Interviewer: How does a minibinder grip a helical surface crowded with acidic side chains, with only small nonpolar patches between them? That is the problem posed by this DUF1311 domain-containing protein from Bacteroidota.

The target sequence is MKKNLLTVLLLLLSVGITQAQTREKAQTQDAETKEAINAFKTVDAELNAVFSKILTQYKSDTEFIKNVKEAQELWLKFRAAEVKAKFPDRTPGTYASGHTICVNDYLTELTVSRIVTLKIWLNGTYEGDICSGSVKIN

The starting binder is MEEEVAAFKKLSLTEKAVVTFLMRKAKREILARGGEPSPEEKRLIAVYAAFSEAFIPDSEASQ

Folding the sequences together gives this model.
């Protein structure tokens, strides 16, 4: 009786340890997935806010406004295409659990880079900059 | 750790999103290498976990 009971208890402990470890990993990954999704939503909203500010500040430059709107439209298509290139459609189950984290992090990376570029127009440039183009002079 | 979290909470919503993204990327690279993380890498992972717990994802937390 003691021998069999000890064997059963040891088996139950090893199952419990394995389940606890698996549950902890899944819960951590679920939290990271939600955070990654929210991080992209946040930087995407900032991109839209930056773009809207540019349209407001430059509204009198009708040629620039036309061209920056076209550039942004093409860039949004480019962002979607880049994600499809890095994470092409595959047979279900091909990508690991946590794939959604990776897609959203790539979207975040691309979007932050575009925000930096667009902020050139909000920051402006120095007087005498031969490369200023449409960028406002401070 | 409390000092780091306090500084993180003062960031704008966009800054919080970028910081957590960068730390998550770093954690992923550390773990993908395999082997035992260094003391510095373990500290980074612990700080990221604390920031992740402190993160408020809605517009109320924005600048």
């Amino acid at each position: 009786m003691k021998k069999n009971l000890l064997t059963v208890l040891l088996l139950l402990l090893s199952v419990g340890i394995t389940q606890a470890q698996t549950r902890e990993k899944a819960q951590t990954q679920d939290a990271e997935t939600k955070e990654a999704i929210n991080a992209f939503k946040t930087v995407d909203a900032e991109l839209n806010a930056v773009f809207s500010k540019i349209l407001t500040q430059y509204k009198s430059d009708t040629e620039f406004i036309k061209n920056v709107k076209e550039a942004q439209e093409l860039w949004l298509k480019f962002r979607a295409a880049e994600v499809k290139a890095k994470f092409p459609d595959r047979t279900p189950g091909t990508y690991a659990s946590g794939h959604t984290i990776c897609v959203n992090d790539y979207l975040t990376e691309l979007t932050v880079s575009r925000i930096v570029t667009l902020k050139i127009w909000l920051n402006g440039t120095y007087e005498g900059d031969i490369c200023s183009g449409s960028v406002k002079i401070n | 750790m409390e000092e780091e979290v306090a500084a993180f909470k003062k960031l704008s919503l966009t800054e919080k999103a970028v910081v957590t993204f960068l730390m998550r990327k770093a954690k992923r690279e550390i773990l993908a290498r395999g082997g035992e993380p260094s003391p510095e890498e373990k500290r980074l992972i612990a700080v990221y976990a604390a920031f992740s717990e402190a993160f408020i994802p809605d517009s109320e937390a924005s600048q």

Designer: Binder helices 2 and 3 meet it with positive charges, hydrogen bonds and nonpolar packing. All structures here are predicted, and the binding outcomes are computed from them, not measured.

Interviewer: The first trial is E53→P, in binder helix 3, where the glutamate has no stable target contact. What happens?

Designer: It is predicted to boost binding and becomes the baseline. Proline makes no lasting contact either, but binder R24 and Y48 gain packing on target E35, and binder F55 gains a backbone hydrogen bond to target N38. Proline may reshape the helix locally.

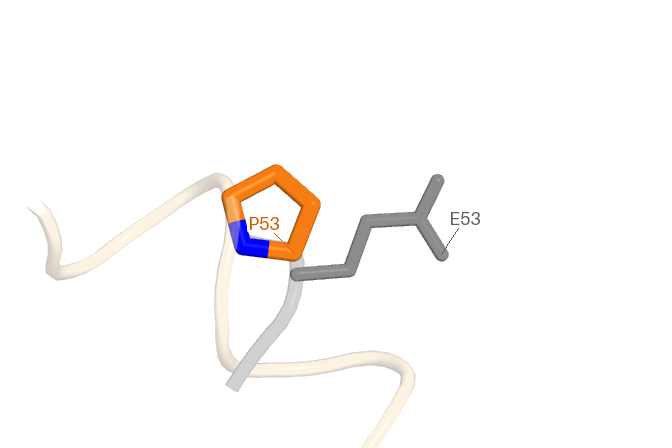
E53→P has no target residue near enough to draw; close-ups show old side chains in gray, new ones in orange and target residues in blue. Dashes in these pictures mark polar contacts in a single prediction; the text counts only contacts that most of the models share.

Interviewer: And L44→F with A54→L, two helix 3 positions that don't engage the target?

Designer: Predicted binding is stronger, so both stay. Neither new residue engages it, leaving the gain unexplained.

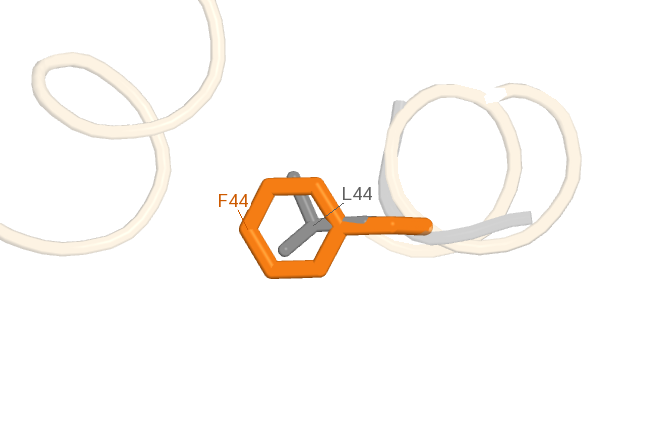
L44→F, with no target residue close enough to show.

Interviewer: In helix 2, R24 packs against target E32, E35 and A36 and forms salt bridges with E35 and D105. What about R24→K?

Designer: It is predicted to be very harmful, with no reliable placement on the target. Lysine keeps the charge, but probably cannot span two carboxylates as arginine's broad guanidinium group does.

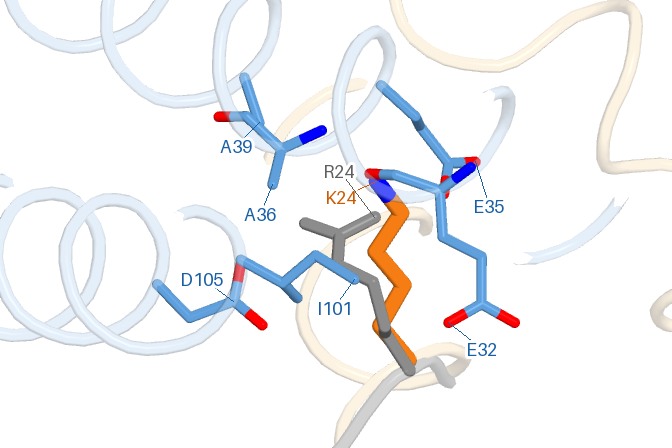
R24→K overlaid on the earlier pose, near target E32, E35, A36 and D105.

Interviewer: Suppose R24→G comes with K27→Q, F55→T and P57→D. K27 pairs with target E32, F55 lies against target E35, N38 and A39, and P57 touches N38.

Designer: Predicted binding is far weaker, and no convincing complex emerges. Removing two positive charges and an aromatic ring plausibly hurts, though their effects can't be separated.

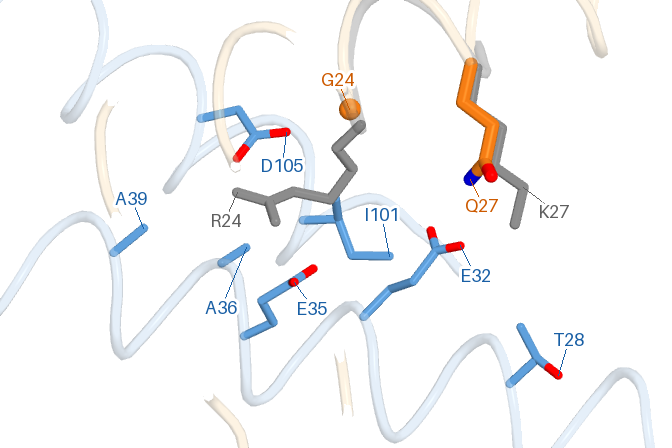
R24→G and K27→Q overlaid on the earlier pose, near target E32, E35 and D105.

Interviewer: What of K27→R alone, at that salt bridge to target E32?

Designer: It is predicted to diminish binding sharply. Arginine still pairs with E32, so the contacts don't account for the loss.

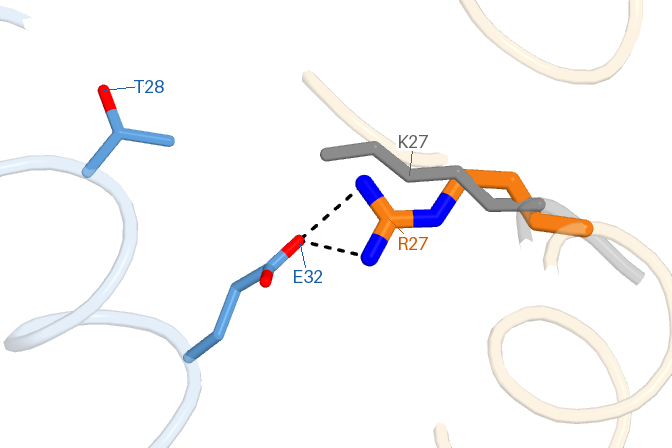
K27→R beside target T28 and E32.

Interviewer: Next come T14→N, V18→L, F21→H and I56→D. On the target, the threonine meets E46, the valine grazes V43 and V112, the phenylalanine covers D105, T108 and E109, and the isoleucine meets K34.

Designer: The set is predicted to be strongly deleterious, leaving the binder's position uncertain. Making packing residues more polar may be the cost, but no single replacement can be blamed.

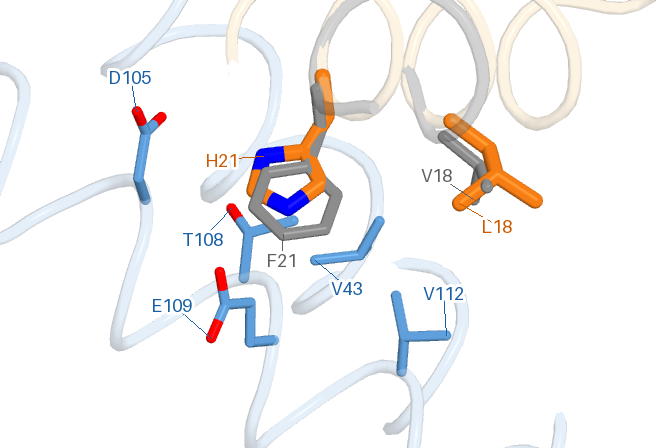
F21→H and V18→L with target V43, D105, T108, E109 and V112.

Interviewer: R28, in helix 2, forms a salt bridge with target D105. How does R28→N fare?

Designer: Predicted binding is weaker. Asparagine holds no contact, and packing is lost between binder R24 and target A36, and binder Y48 and target E32. It probably lacks the necessary reach and charge.

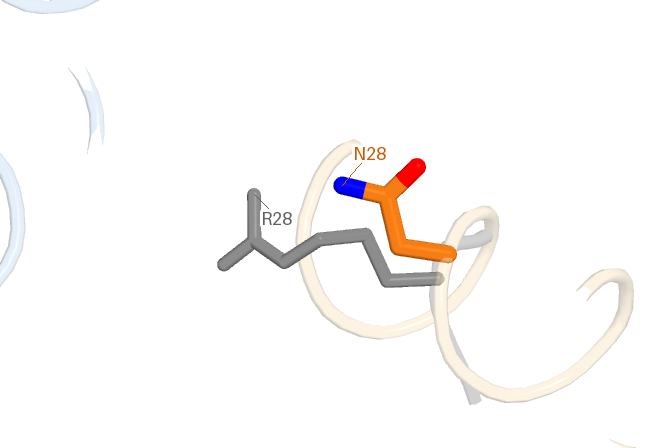
R28→N, with the old binder overlaid on the new pose and no target residue within drawing range.

Interviewer: L13 rests on target T42. What if L13→M joins T14→I, F21→L and R28→F, all along helix 2?

Designer: Together they are predicted to be very harmful. Binder M13 only brushes the target, although I14 and L21 pack against it and K25 gains a salt bridge to target E109. Binder F28 lies on target E32 and I101 without the D105 bridge. Losing that charge may matter, but this trial doesn't isolate it.

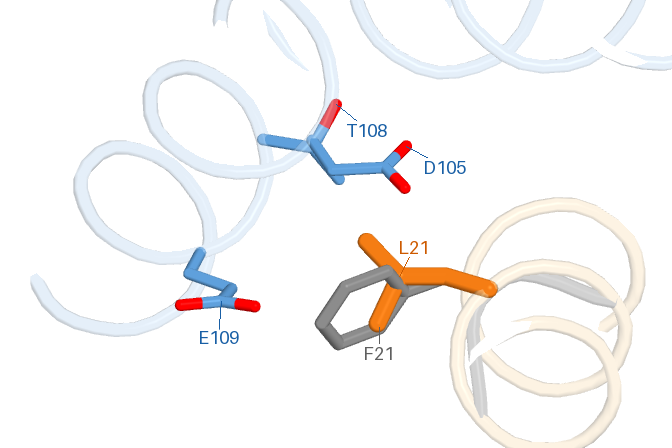
F21→L near target D105, T108 and E109, with the old binder overlaid on the new pose.

Interviewer: Now F21→L comes with S12→T, R43→H and P57→A. Binder S12, in a loop, and R43 have no regular partners, while F21 and P57 pack as before.

Designer: This combination is predicted to be beneficial, and all four enter the baseline. Binder L21 keeps target D105 and T108, while K25 pairs with target E109, perhaps using room the ring vacates. Binder A57 leaves target N38, which binder S59 now touches, and T14 loses target E46. Binder T12 grazes target K2, and H43 meets target V15. The credit can't be divided.

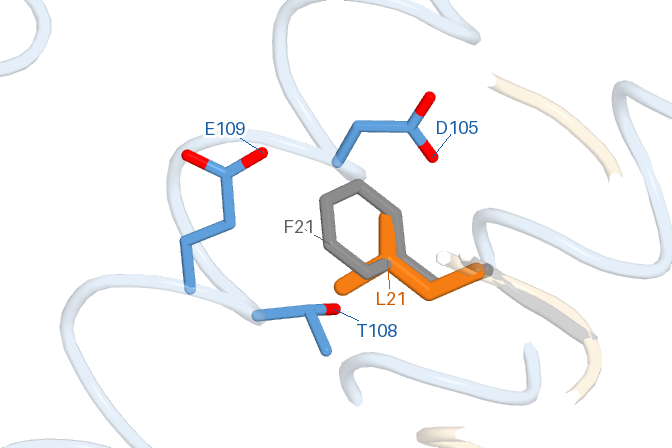
F21→L beside target D105, T108 and E109, with the old binder superposed on the new pose.

Interviewer: In helix 1, E3 just grazes target L11. Does E3→Q matter?

Designer: It is predicted to be neutral and isn't kept. The binder shifts, and glutamine finds no stable partner, suggesting that contact contributes little.

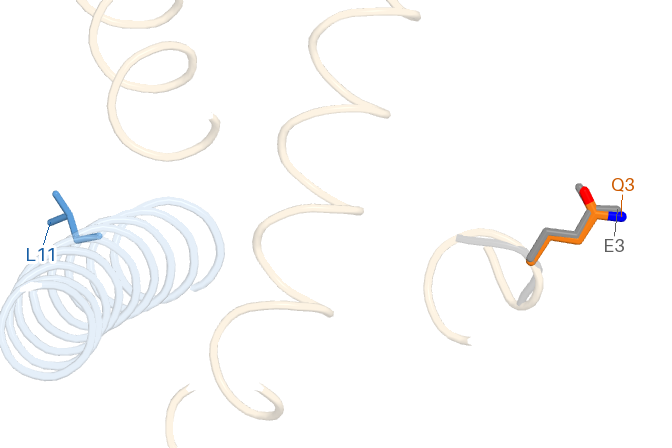
E3→Q near target L11.

Interviewer: How about V18→M and F55→L? The valine now sits against target V112, and the ring spans target E35, N38 and A39.

Designer: The pair is predicted to diminish binding. Methionine keeps V112, but leucine retains only A39. Reduced coverage may be responsible, despite new hydrogen bonds from binder S59.

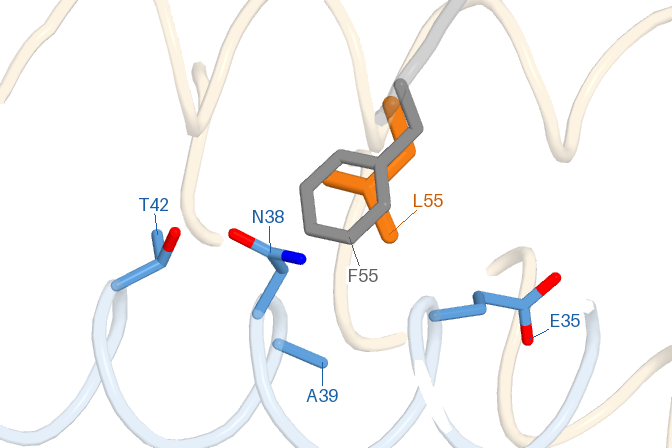
F55→L with target E35, N38, A39 and T42.

Interviewer: And H43→L with S59→Y? The histidine touches target V15, and the serine hydrogen-bonds to target N38.

Designer: Predicted binding is about the same, so the baseline stands. Leucine loses V15, while tyrosine packs against target N38 and K41 without the hydrogen bond, possibly an even trade.

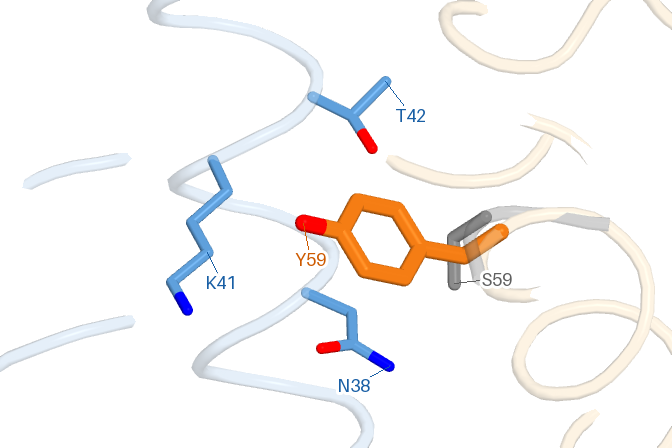
S59→Y beside target N38, K41 and T42.

Interviewer: L21 lies on target D105 and T108. What does reverting it, L21→F, do?

Designer: That is predicted to be harmless, with no advantage, so leucine stays. The ring regains target E109 and binder T14 regains target E46, but binder K25 loses its salt bridge. Leucine alone therefore seems unlikely to explain the earlier gain.

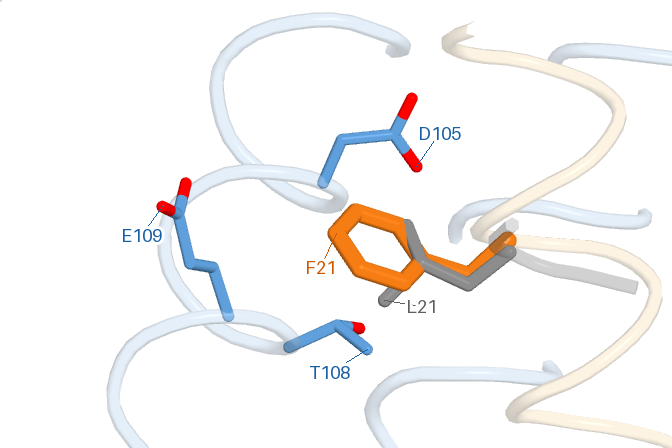
L21→F with target D105, T108 and E109.

Interviewer: What about P39→L, in helix 3, where proline has no lasting target contact?

Designer: Predicted binding is essentially unchanged, and proline remains. Leucine finds no partner either, which probably explains the tolerance.

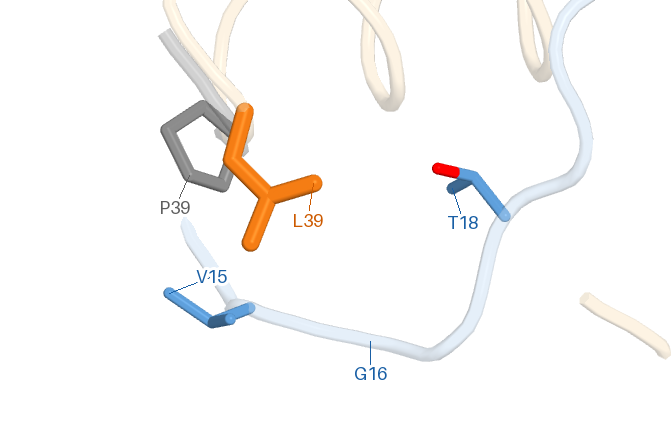
P39→L near target V15, G16 and T18.

Interviewer: Take R28→K with F55→I, at the salt bridge to target D105 and the ring over target E35, N38 and A39.

Designer: They are predicted to be highly deleterious, with no dependable binding arrangement. Charge and nonpolar character are preserved, so shape probably matters at one or both positions.

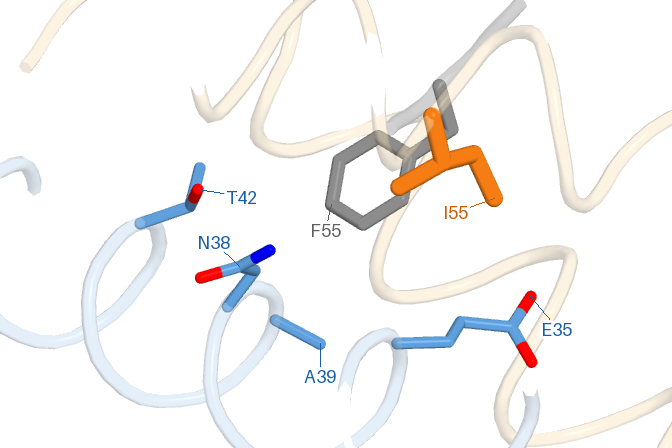
F55→I beside target E35, N38, A39 and T42.

Interviewer: In the baseline, helix 2's T20 has no consistent target contact. What follows from T20→V?

Designer: It is predicted to be helpful and is carried forward. The binder shifts and valine packs against target E35, while binder Y48 leaves target E32. A methyl in place of the hydroxyl may better suit the carbon stretch of E35's side chain.

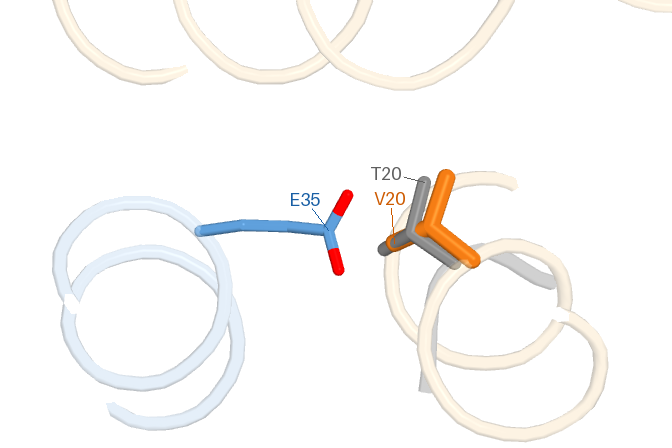
T20→V next to target E35.

Interviewer: And V20→H with R24→K? The valine touches target E35, while the arginine bridges target E35 and D105 and lies against E32 and I101.

Designer: Predicted binding is much weaker, with no trustworthy pose. R24→K alone has a similar effect in the earlier trial, so histidine's role is unclear.

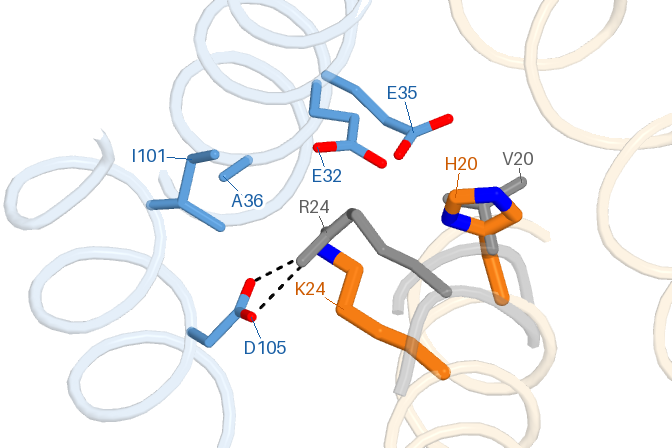
R24→K and V20→H among target E32, E35, A36, I101 and D105.

Interviewer: Which design comes out best overall?

Designer: The one carrying S12→T, T20→V, F21→L, R43→H, L44→F, E53→P, A54→L and P57→A. Its predicted binding is far stronger than the starting binder's, and its interface is modelled with confidence.

Its sequence is MEEEVAAFKKLTLTEKAVVVLLMRKAKREILARGGEPSPEEKHFIAVYAAFSPLFIADSEASQ

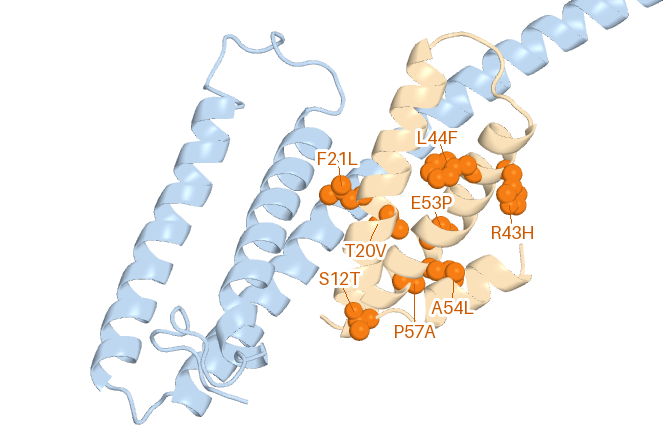
The final complex, with the target pale blue, the binder pale orange and side chains that differ from the start as orange spheres.

Interviewer: So what does this target want from a binder?

Designer: The predictions favor a positively charged helix 2. Binder R24 bridges target E35 and D105, binder K25 pairs with target E109, and binder K27 and R28 both end up paired with target E32. Around these charges, they favor nonpolar packing from valine at binder position 20, leucine or phenylalanine at 21, and phenylalanine at 55. The hydroxyls of binder Y48 and S52 hydrogen-bond to target E35, though no trial tests them, and proline at 53 seems to help indirectly.

They disfavor removing the charge at binder position 28 and, on evidence from combined replacements only, losing the ring at 55. Above all, they argue against treating lysine and arginine as interchangeable: position 24 prefers arginine, and position 27 prefers lysine.